The target was the 16 kDa phloem protein 1 from Petrosaviidae, although the sequence used may represent only one domain of it.

Target sequence: MKYGVLEVLLVSGEGLKKTHLLGSSSQYVVMQCGTKTCTSKTSTGKNEKVWWNEKITFKLPSSQWKALTQLRITVMEKDKFTHDLPIGEAIVHLRAILREGEKKGHMELKPAPYNVVLKDGSYEGELKLGFKFISNVDAEFLDDEKNFRRG

The site spanned several strands, a helix and adjoining loops. The target's helix ran from Arg95 to Lys104 and mixed charged side chains with Ala96 and Ile97. Its strands included Glu89, Ile91, His93, Met107, Tyr114 and Val117, and a loop continued from Leu118 to Tyr123.

The starting design was a 69-residue minibinder: QERRRYYRQQIQSAENQAQTFREQLGRDQRRSFARELLEQFGELPRSEFDAEDLAEARRVMPFLRRFIR

Co-folded model of the target and the binder:
């Protein structure tokens, strides 16, 4: 069975909407890629610019990634006192990335900005995201990642 | 409401990615991407979108068409 590996480099966020009254910024993202969901670590840095520098990996069998059209990224604000709240979402169209990676075995896009759309449809803030896709990865190679690694 | 948010997300991503593809990839990949999105936008039910959504789409359509010719 062959797999595709999509790596998302979550670099930073800038100008993200703030709903808190006090304290430092703390955000994370939830990424949805087909049936798979991954949650990032919380950000560091000041309110206007926050950092993750985190690689999020989706390991997808060929039957799943060939049907993917988009990556949905929900930006969450972590609240010390109440429930965490969604700030907004970014969408990445995947088909061109995955199709090019299938043809050449790999594909990479260096980090670039993606605007965040709020619940009311307005635009506020951006995420800096990079992408790498590797097709035709053997299942044996993926099993090596199940061994413990400090991260 | 949900469709309006989805439509705005698609438009914003299309502009960002088309520019990224122009800067990092070839014209053929950008053209293929733009054609795919123009087909998708042409299928949206216009009666469910407000004037702001339609104005946004009208702004993006000429932008995407420049990548196809």
């Amino acid at each position: 069975m062959k797999y595709g590996v999509l790596e998302v480099l979550l670099v930073s966020g800038e100008g993200l909407k703030k709903t808190h009254l006090l304290g430092s910024s703390s955000q994370y993202v939830v990424m949805q890629c087909g049936t798979k969901t991954c949650t990032s670590k919380t950000s560091t840095g000041k309110n206007e610019k926050v950092w993750w520098n985190e690689k999020i990996t989706f390991k997808l069998p060929s039957s799943q990634w060939k049907a993917l059209t988009q990556l949905r990224i929900t930006v969450m604000e972590k609240d010390k006192f109440t429930h965490d709240l969604p700030i907004g979402e970014a969408i990445v169209h995947l088909r061109a990335i995955l199709r090019e990676g299938e043809k050449k075995g790999h594909m990479e896009l260096k980090p670039a900005p993606y605007n965040v759309v709020l619940k009311d449809g307005s635009y506020e803030g951006e995420l800096k995201l990079g992408f790498k896709f590797i097709s035709n990865v053997d299942a044996e190679f993926l099993d090596d990642e199940k061994n413990f690694r400090r991260g | 409401q949900e469709r309006r948010r989805y439509y705005r997300q698609q438009i914003q991503s299309a502009e960002n990615q088309a520019q990224t593809f122009r800067e990092q990839l070839g014209r053929d990949q950008r053209r293929s991407f733009a054609r795919e999105l123009l087909e998708q936008f042409g299928e949206l039910p216009r009666s469910e979108f407000d004037a702001e959504d339609l104005a946004e789409a009208r702004r993006v359509m000429p932008f995407l068409r420049r990548f196809i010719r």

Each round made substitutions in the parent sequence, meaning the best design so far. All structures and outcomes were computed predictions, and none was measured in an assay.

## Round 1: L25F

The L25F variant was predicted to bind less strongly and was discarded. It placed a larger, aromatic side chain in a binder loop. Neither the starting design nor the variant could be positioned reliably on the target, so contacts offered no explanation.

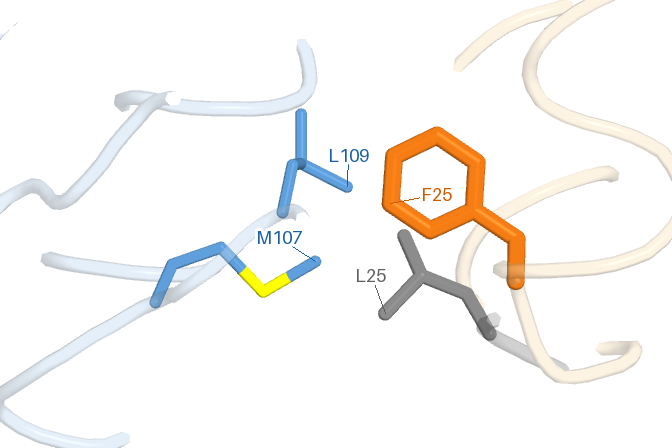
L25F near target Met107 and Leu109, with the old side chain in gray, the new one in orange and target residues in blue. Each close-up shows one of several predicted models, with close polar atoms joined by dashes; the discussion ignores those that don't recur across predictions.

## Round 2: R5K, S13E and Q29W

The computed effect of R5K, S13E and Q29W on binding was negative. The binder's first helix exchanged one basic residue for another and acquired an acid, while its second acquired a bulky indole. The binding arrangement remained uncertain, no single substitution could be blamed, and the parent sequence was kept.

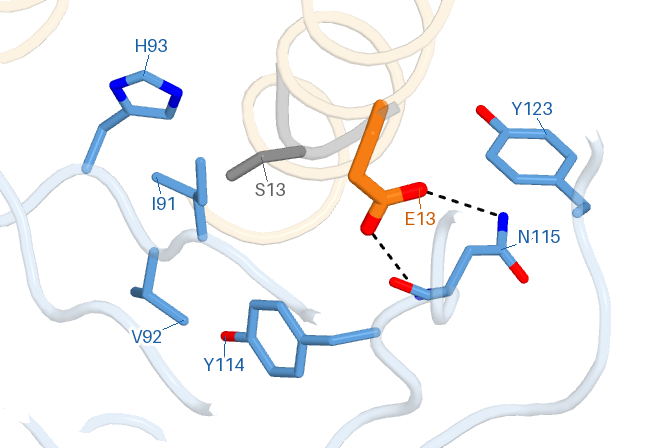
S13E with target Ile91, Val92, His93, Tyr114, Asn115 and Tyr123.

## Round 3: R46K

With R46K, predicted binding went up, and the variant became the parent sequence. The binder now took a defined position, with its first two helices against the target. Yet its loop residue Lys46 retained a positive charge and made no consistent contact with the target, so direct interactions did not explain the gain.

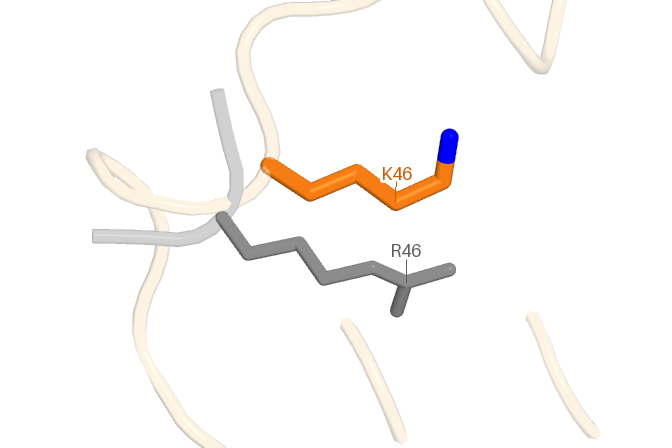
R46K, with the old binder superimposed on the new pose and no target residue near enough to draw.

## Round 4: Q1V, R5N, Q12L and L25M

As a result of Q1V, R5N, Q12L and L25M, much predicted affinity was lost. In the parent sequence, Gln1 had no lasting partner, but Arg5 lay against target Leu118 and Lys119, and Leu25 against target Met107 and Leu109. Binder Gln12 hydrogen-bonded to target Asn115, which a leucine side chain cannot do. The variant had no reliable placement to show which change mattered, and it was dropped.

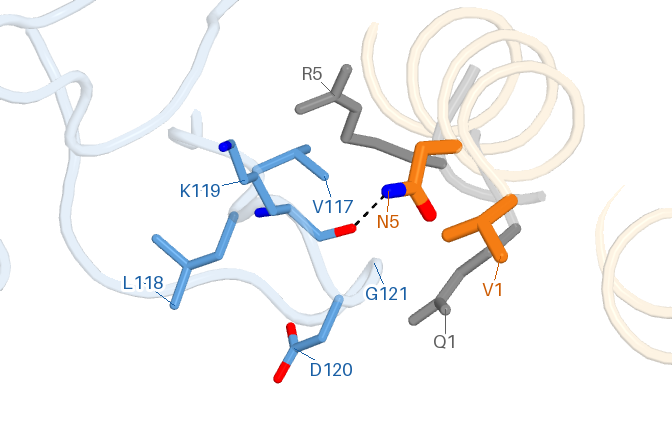
R5N and Q1V beside the target segment from Val117 to Gly121.

## Round 5: Q1N and Q9R

The variant carrying Q1N and Q9R was expected to bind far less strongly and was set aside. Binder Gln9 had hydrogen-bonded to target Glu89 while resting on Ile91 and Val117. Arginine could in principle pair with that glutamate, and binder Gln1 had no stable contact to lose. The earlier contacts therefore did not explain why the complex became poorly defined.

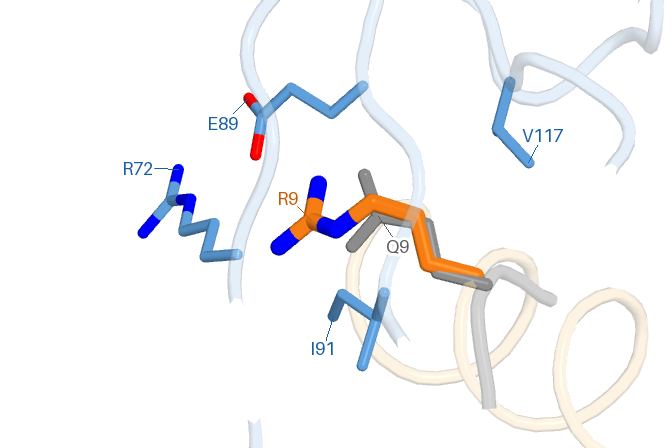
Q9R with target Arg72, Glu89, Ile91 and Val117.

## Round 6: R5A

The modelled effect of R5A on binding was negative, and the parent sequence stood. The long Arg5 side chain in the binder's first helix had reached target Leu118 and Lys119, whereas alanine only grazed Lys119. Farther away, binder Phe33 lost its packing against target Ile97, Glu100 and Met107, suggesting that the change had also disturbed the seating of the second helix.

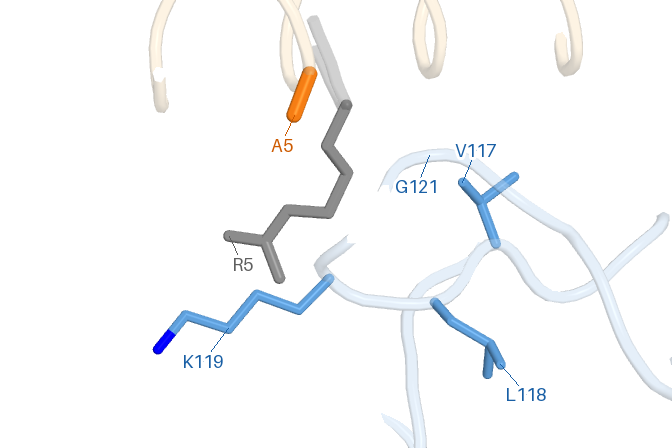
R5A with target Val117, Leu118, Lys119 and Gly121.

## Round 7: Q29S

With Q29S, predicted binding went down sharply, and the variant was rejected. Gln29, in the binder's second helix, had both leaned against target Glu100 and hydrogen-bonded to it. Serine can also donate a hydrogen bond but offers less packing surface, which this particular parent sequence may have needed. The variant's placement was too uncertain to confirm that inference.

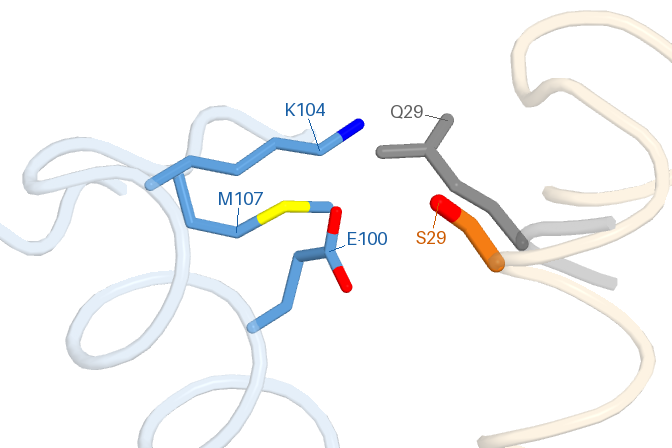
Q29S superimposed on the earlier design's pose, with target Glu100, Lys104 and Met107.

## Round 8: S13L

As a result of S13L, a large part of the modelled affinity was lost, along with any defined binding arrangement. Ser13, in the binder's first helix, had sat against target Ile91 and hydrogen-bonded to its backbone. Leucine removed the hydroxyl and probably crowded this close approach between helix and strand. Serine was retained.

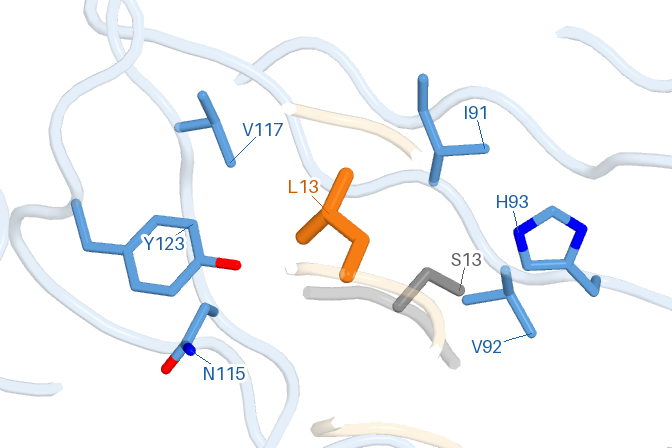
S13L with target Ile91, Val92, His93, Asn115, Val117 and Tyr123.

## Round 9: Q10S, Q12W and N16F

The variant combining Q10S, Q12W and N16F was predicted to bind much less strongly and was not kept. Each replaced amide in the binder's first helix had made a hydrogen bond: Gln10 to target Gln70, Gln12 to target Asn115, and Asn16 to the backbone of that same asparagine. Lost polar interactions or added aromatic bulk could have been responsible, but no dependable complex emerged to distinguish them.

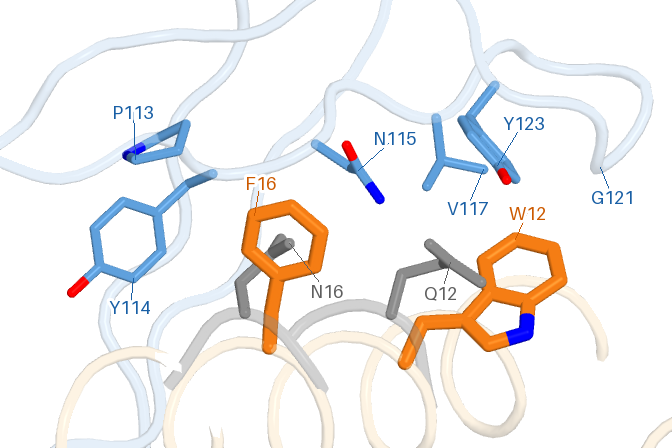
Q12W and N16F with target residues including Tyr114, Asn115, Val117 and Tyr123.

## Round 10: R5A and F33M

The predicted effect of R5A with F33M was positive, and both entered the parent sequence. Binder Ala5 touched target Lys119, while Met33 occupied the same target patch as phenylalanine had, formed by Ala96, Ile97, Glu100 and Met107. Binder Phe21 and Gln29 gained packing against target Ala96 and Met107, respectively. Binder Ser13 traded its packing against target Ile91 for a hydrogen bond to the backbone of His93.

Because R5A alone had been unfavorable in the same parent sequence, the improvement could be assigned to F33M, at least in the presence of Ala5. Flexible methionine probably adapted to the patch better than a rigid ring.

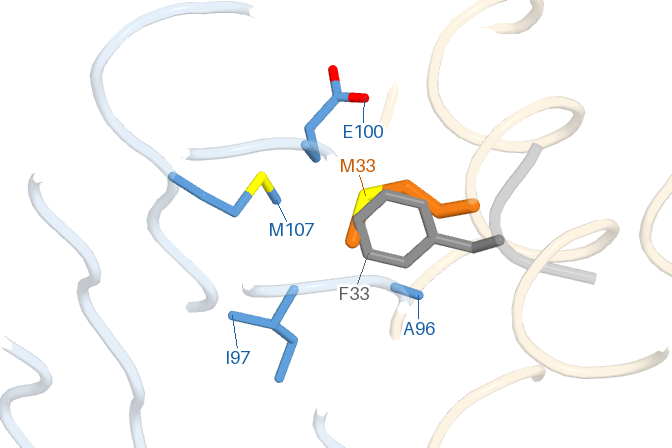
F33M with target Ala96, Ile97, Glu100 and Met107.

## Round 11: E36Y

With E36Y, computed binding stayed about the same, so the parent sequence was unchanged. Glu36, in the binder's second helix, had formed salt bridges with target Arg95 and Arg99. Tyrosine instead lay against both arginines and Ala96. Meanwhile, binder Glu39 paired with target Arg95, and binder Ser32 hydrogen-bonded to target Glu100. These gains may have balanced the lost charge pairs.

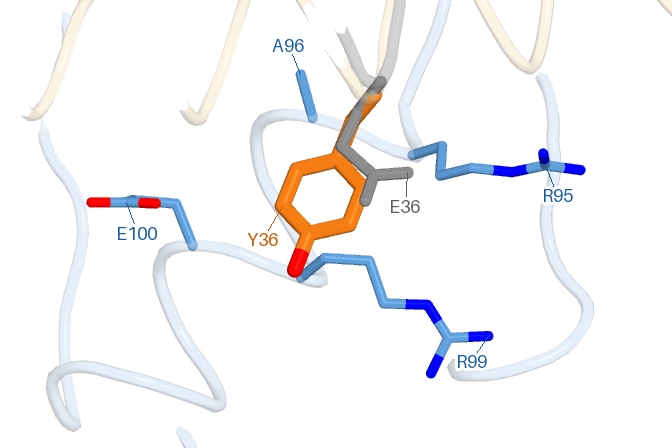
E36Y with target Arg95, Ala96, Arg99 and Glu100.

## Round 12: Q12G and Q40E

As a result of Q12G and Q40E, predicted affinity was neither appreciably gained nor lost, and the pair was not adopted. Binder Gly12 gave up glutamine's hydrogen bonds to target Asn115 and Tyr123, although the backbone of binder Arg8 now bonded to that tyrosine. Binder Glu40 kept a hydrogen bond to target His93 but lost those to the backbone of Thr69 and Arg95. Both glutamines therefore seemed more dispensable than their contacts implied, unless opposing effects had cancelled.

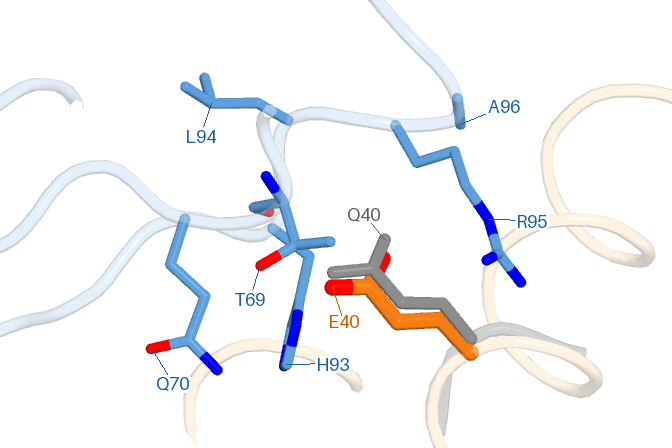
Q40E with target residues including Thr69, Gln70, His93 and Arg95.

## Round 13: A14E, N16Q, Q17H and F21L

The variant with A14E, N16Q, Q17H and F21L was expected to bind far less strongly and was discarded. Binder Ala14 had only brushed target His93, but Asn16 and Gln17 had both contacted target Tyr114 and hydrogen-bonded to the target backbone, at Asn115 and His93 respectively. Binder Phe21 had covered target Ala96 and Leu109. Hydrogen bonds to a backbone demand precise reach, so even modest changes may have broken them, but the variant's uncertain placement left the cause unresolved.

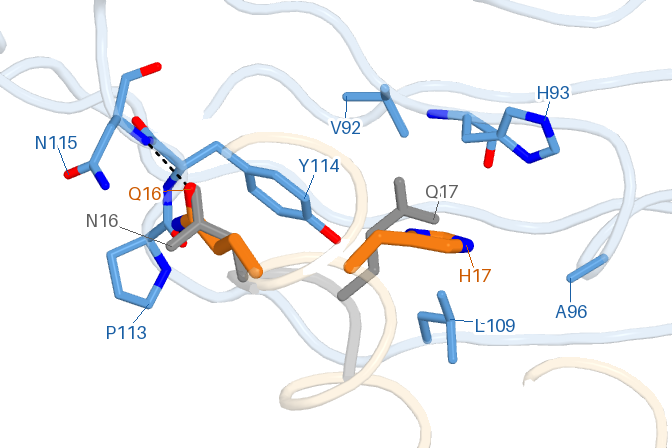
Q17H and N16Q with target residues including Val92, His93, Tyr114 and Asn115.

## Round 14: A5R, Q9E, S32R and M33F

The computed effect of A5R, Q9E, S32R and M33F was strongly negative, and the parent sequence was retained. The set reversed the substitutions of round 10 and enlarged binder Ser32, which had lightly touched target Glu100 and Lys103. It also put an acid where binder Gln9 had bonded to target Glu89. Repulsion there was plausible, but the change was not isolated and the variant gave no trustworthy complex.

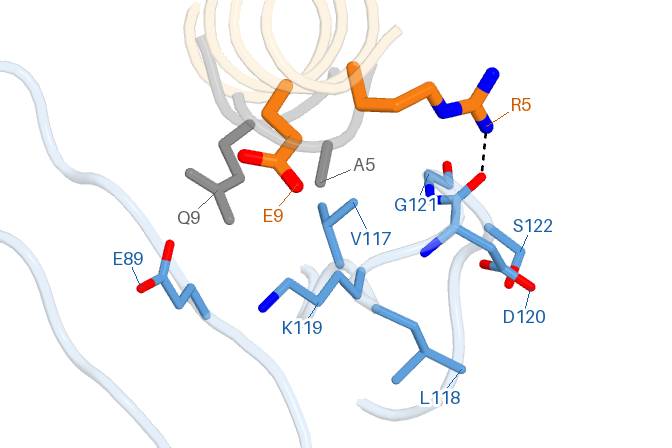
Q9E and A5R with target Glu89 and the target segment from Val117 to Ser122.

## Round 15: Q1R, R4E, S32L and E36D

With Q1R, R4E, S32L and E36D, modelled binding went down steeply, and none was carried forward. R4E introduced a negative charge near target Asp120, which binder Gln1 and Arg4 had only skimmed. S32L put a nonpolar group near target Glu100 and Lys103, and E36D shortened the acid that had paired with target Arg95 and Arg99. Any of these might have contributed, but the binder could no longer be placed with confidence.

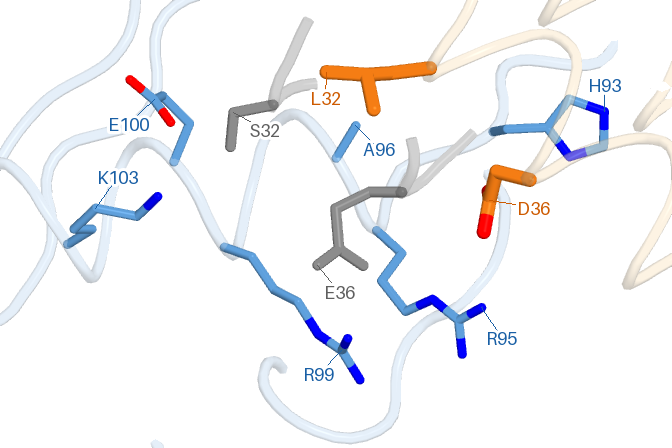
E36D and S32L superimposed on the earlier design's pose, with target residues including Arg95, Arg99, Glu100 and Lys103.

## Round 16: A14F, S32R and Q40E

As a result of A14F, S32R and Q40E, a great deal of predicted affinity was gained, and all three joined the parent sequence. Binder Phe14 rested against target His93, which alanine had scarcely reached. Binder Arg32 formed a salt bridge with target Glu100 despite the nearby positive charges of Lys103 and Lys104. Binder Glu40 stayed against target His93 and Arg95 without glutamine's hydrogen bonds.

Some contacts elsewhere disappeared, including those of binder Ser13 and Leu37 with target His93. The aromatic packing and new charge pair plausibly outweighed these losses, although none of the substitutions was tested alone.

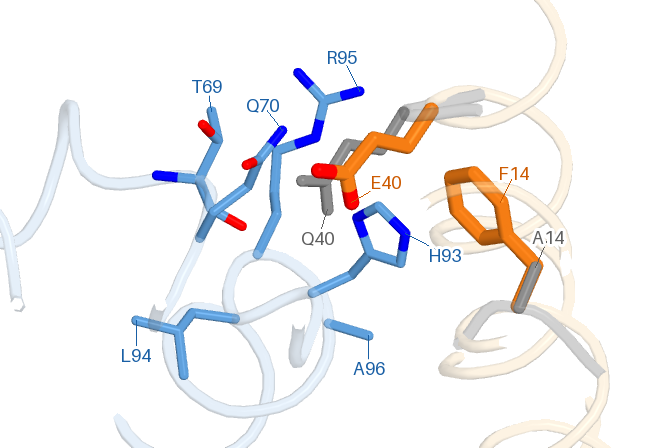
Q40E and A14F with target residues including Thr69, Gln70, His93 and Arg95.

## Round 17: E36I

The E36I variant was predicted to bind more strongly and became the parent sequence. Binder Ile36 gave up a salt bridge to target Arg99 but nestled against Arg95, Ala96 and Arg99, while binder Glu39 took up salt bridges with both arginines. Arginine has a hydrocarbon stem as well as a charged tip, so isoleucine probably covered the stems while the neighboring glutamate satisfied the charges. Tyrosine had produced a similar but less complete rearrangement in an earlier parent sequence, without a clear gain.

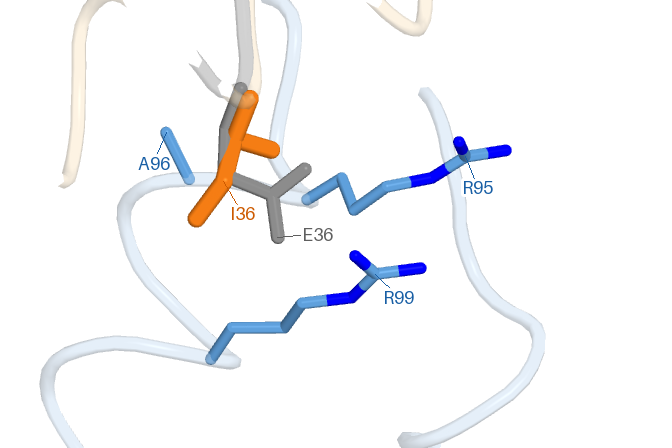
E36I with target Arg95, Ala96 and Arg99.

## Round 18: Q9R, Q12G, E15R and Q29S

The modelled effect of Q9R, Q12G, E15R and Q29S on binding was positive, and all were kept. Binder Arg9 formed a salt bridge with target Glu89 and preserved the packing against Ile91 and Val117, despite approaching target Arg72. Binder Arg15 hydrogen-bonded to target Asn115, whereas glutamate had lacked a regular partner. Binder Gly12 largely released target Tyr123, but binder Arg8 gained contacts with target Val117, Gly121 and Tyr123. Binder Ser29 maintained a hydrogen bond to target Glu100 without glutamine's packing.

Q29S alone and Q9R with Q1N had earlier caused large predicted losses. The intervening or accompanying substitutions may have made them tolerable, but their individual contributions here were unknown.

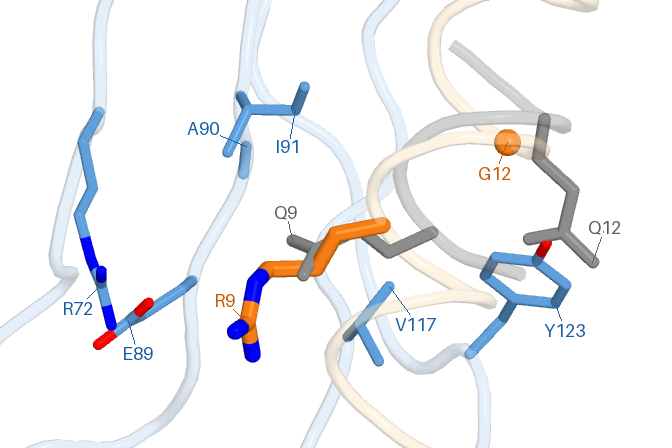
Q9R and Q12G with target Arg72, Glu89, Ala90, Ile91, Val117 and Tyr123.

## The resulting design

The best design overall came from round 18: QERRAYYRRQIGSFRNQAQTFREQLGRDSRRRMARILLEEFGELPKSEFDAEDLAEARRVMPFLRRFIR

It carried R5A, Q9R, Q12G, A14F, E15R, Q29S, S32R, F33M, E36I, Q40E and R46K. Its interface was confidently modelled, and its predicted binding was far better than that of the starting design.

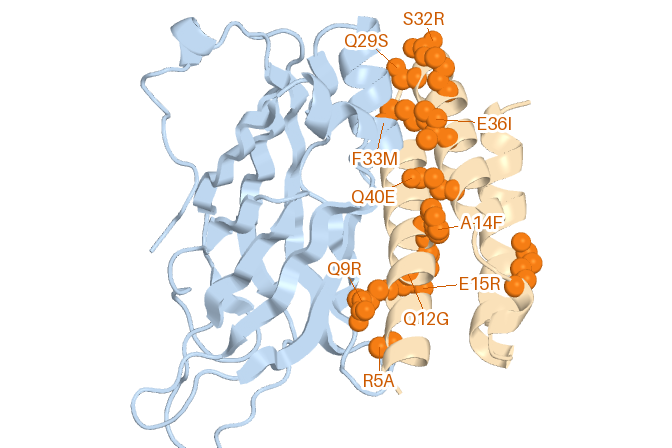
The whole final complex, with the target in pale blue, the binder in pale orange and side chains that differ from the start as orange spheres.

Along the target's strands, the predictions favored a binder helix with closely fitted polar side chains: a small Ser13 against the backbone of target Ile91, and the amides of Asn16 and Gln17 beside target Tyr114. Around these, the best design placed an aromatic residue at position 14 against target His93, arginine at 9 opposite target Glu89, and a hydrogen-bond donor at 15 for target Asn115, although each arrived with other substitutions. Along the target's helix, the predictions favored flexible, nonpolar methionine at binder position 33 and aliphatic isoleucine at 36, accompanied by a basic residue at 32 facing target Glu100. Lysine was preferred at binder position 46 for reasons the contacts did not reveal.

The predictions disfavored leucine at binder position 13. Less conclusively, they also disfavored combinations that put an acid at 9 or 13, put large hydrophobic residues at 12, altered 16 or 17, or shortened the acid at 36. Trimming position 5 or 29 was unfavorable alone and was accepted only alongside changes that added contacts elsewhere.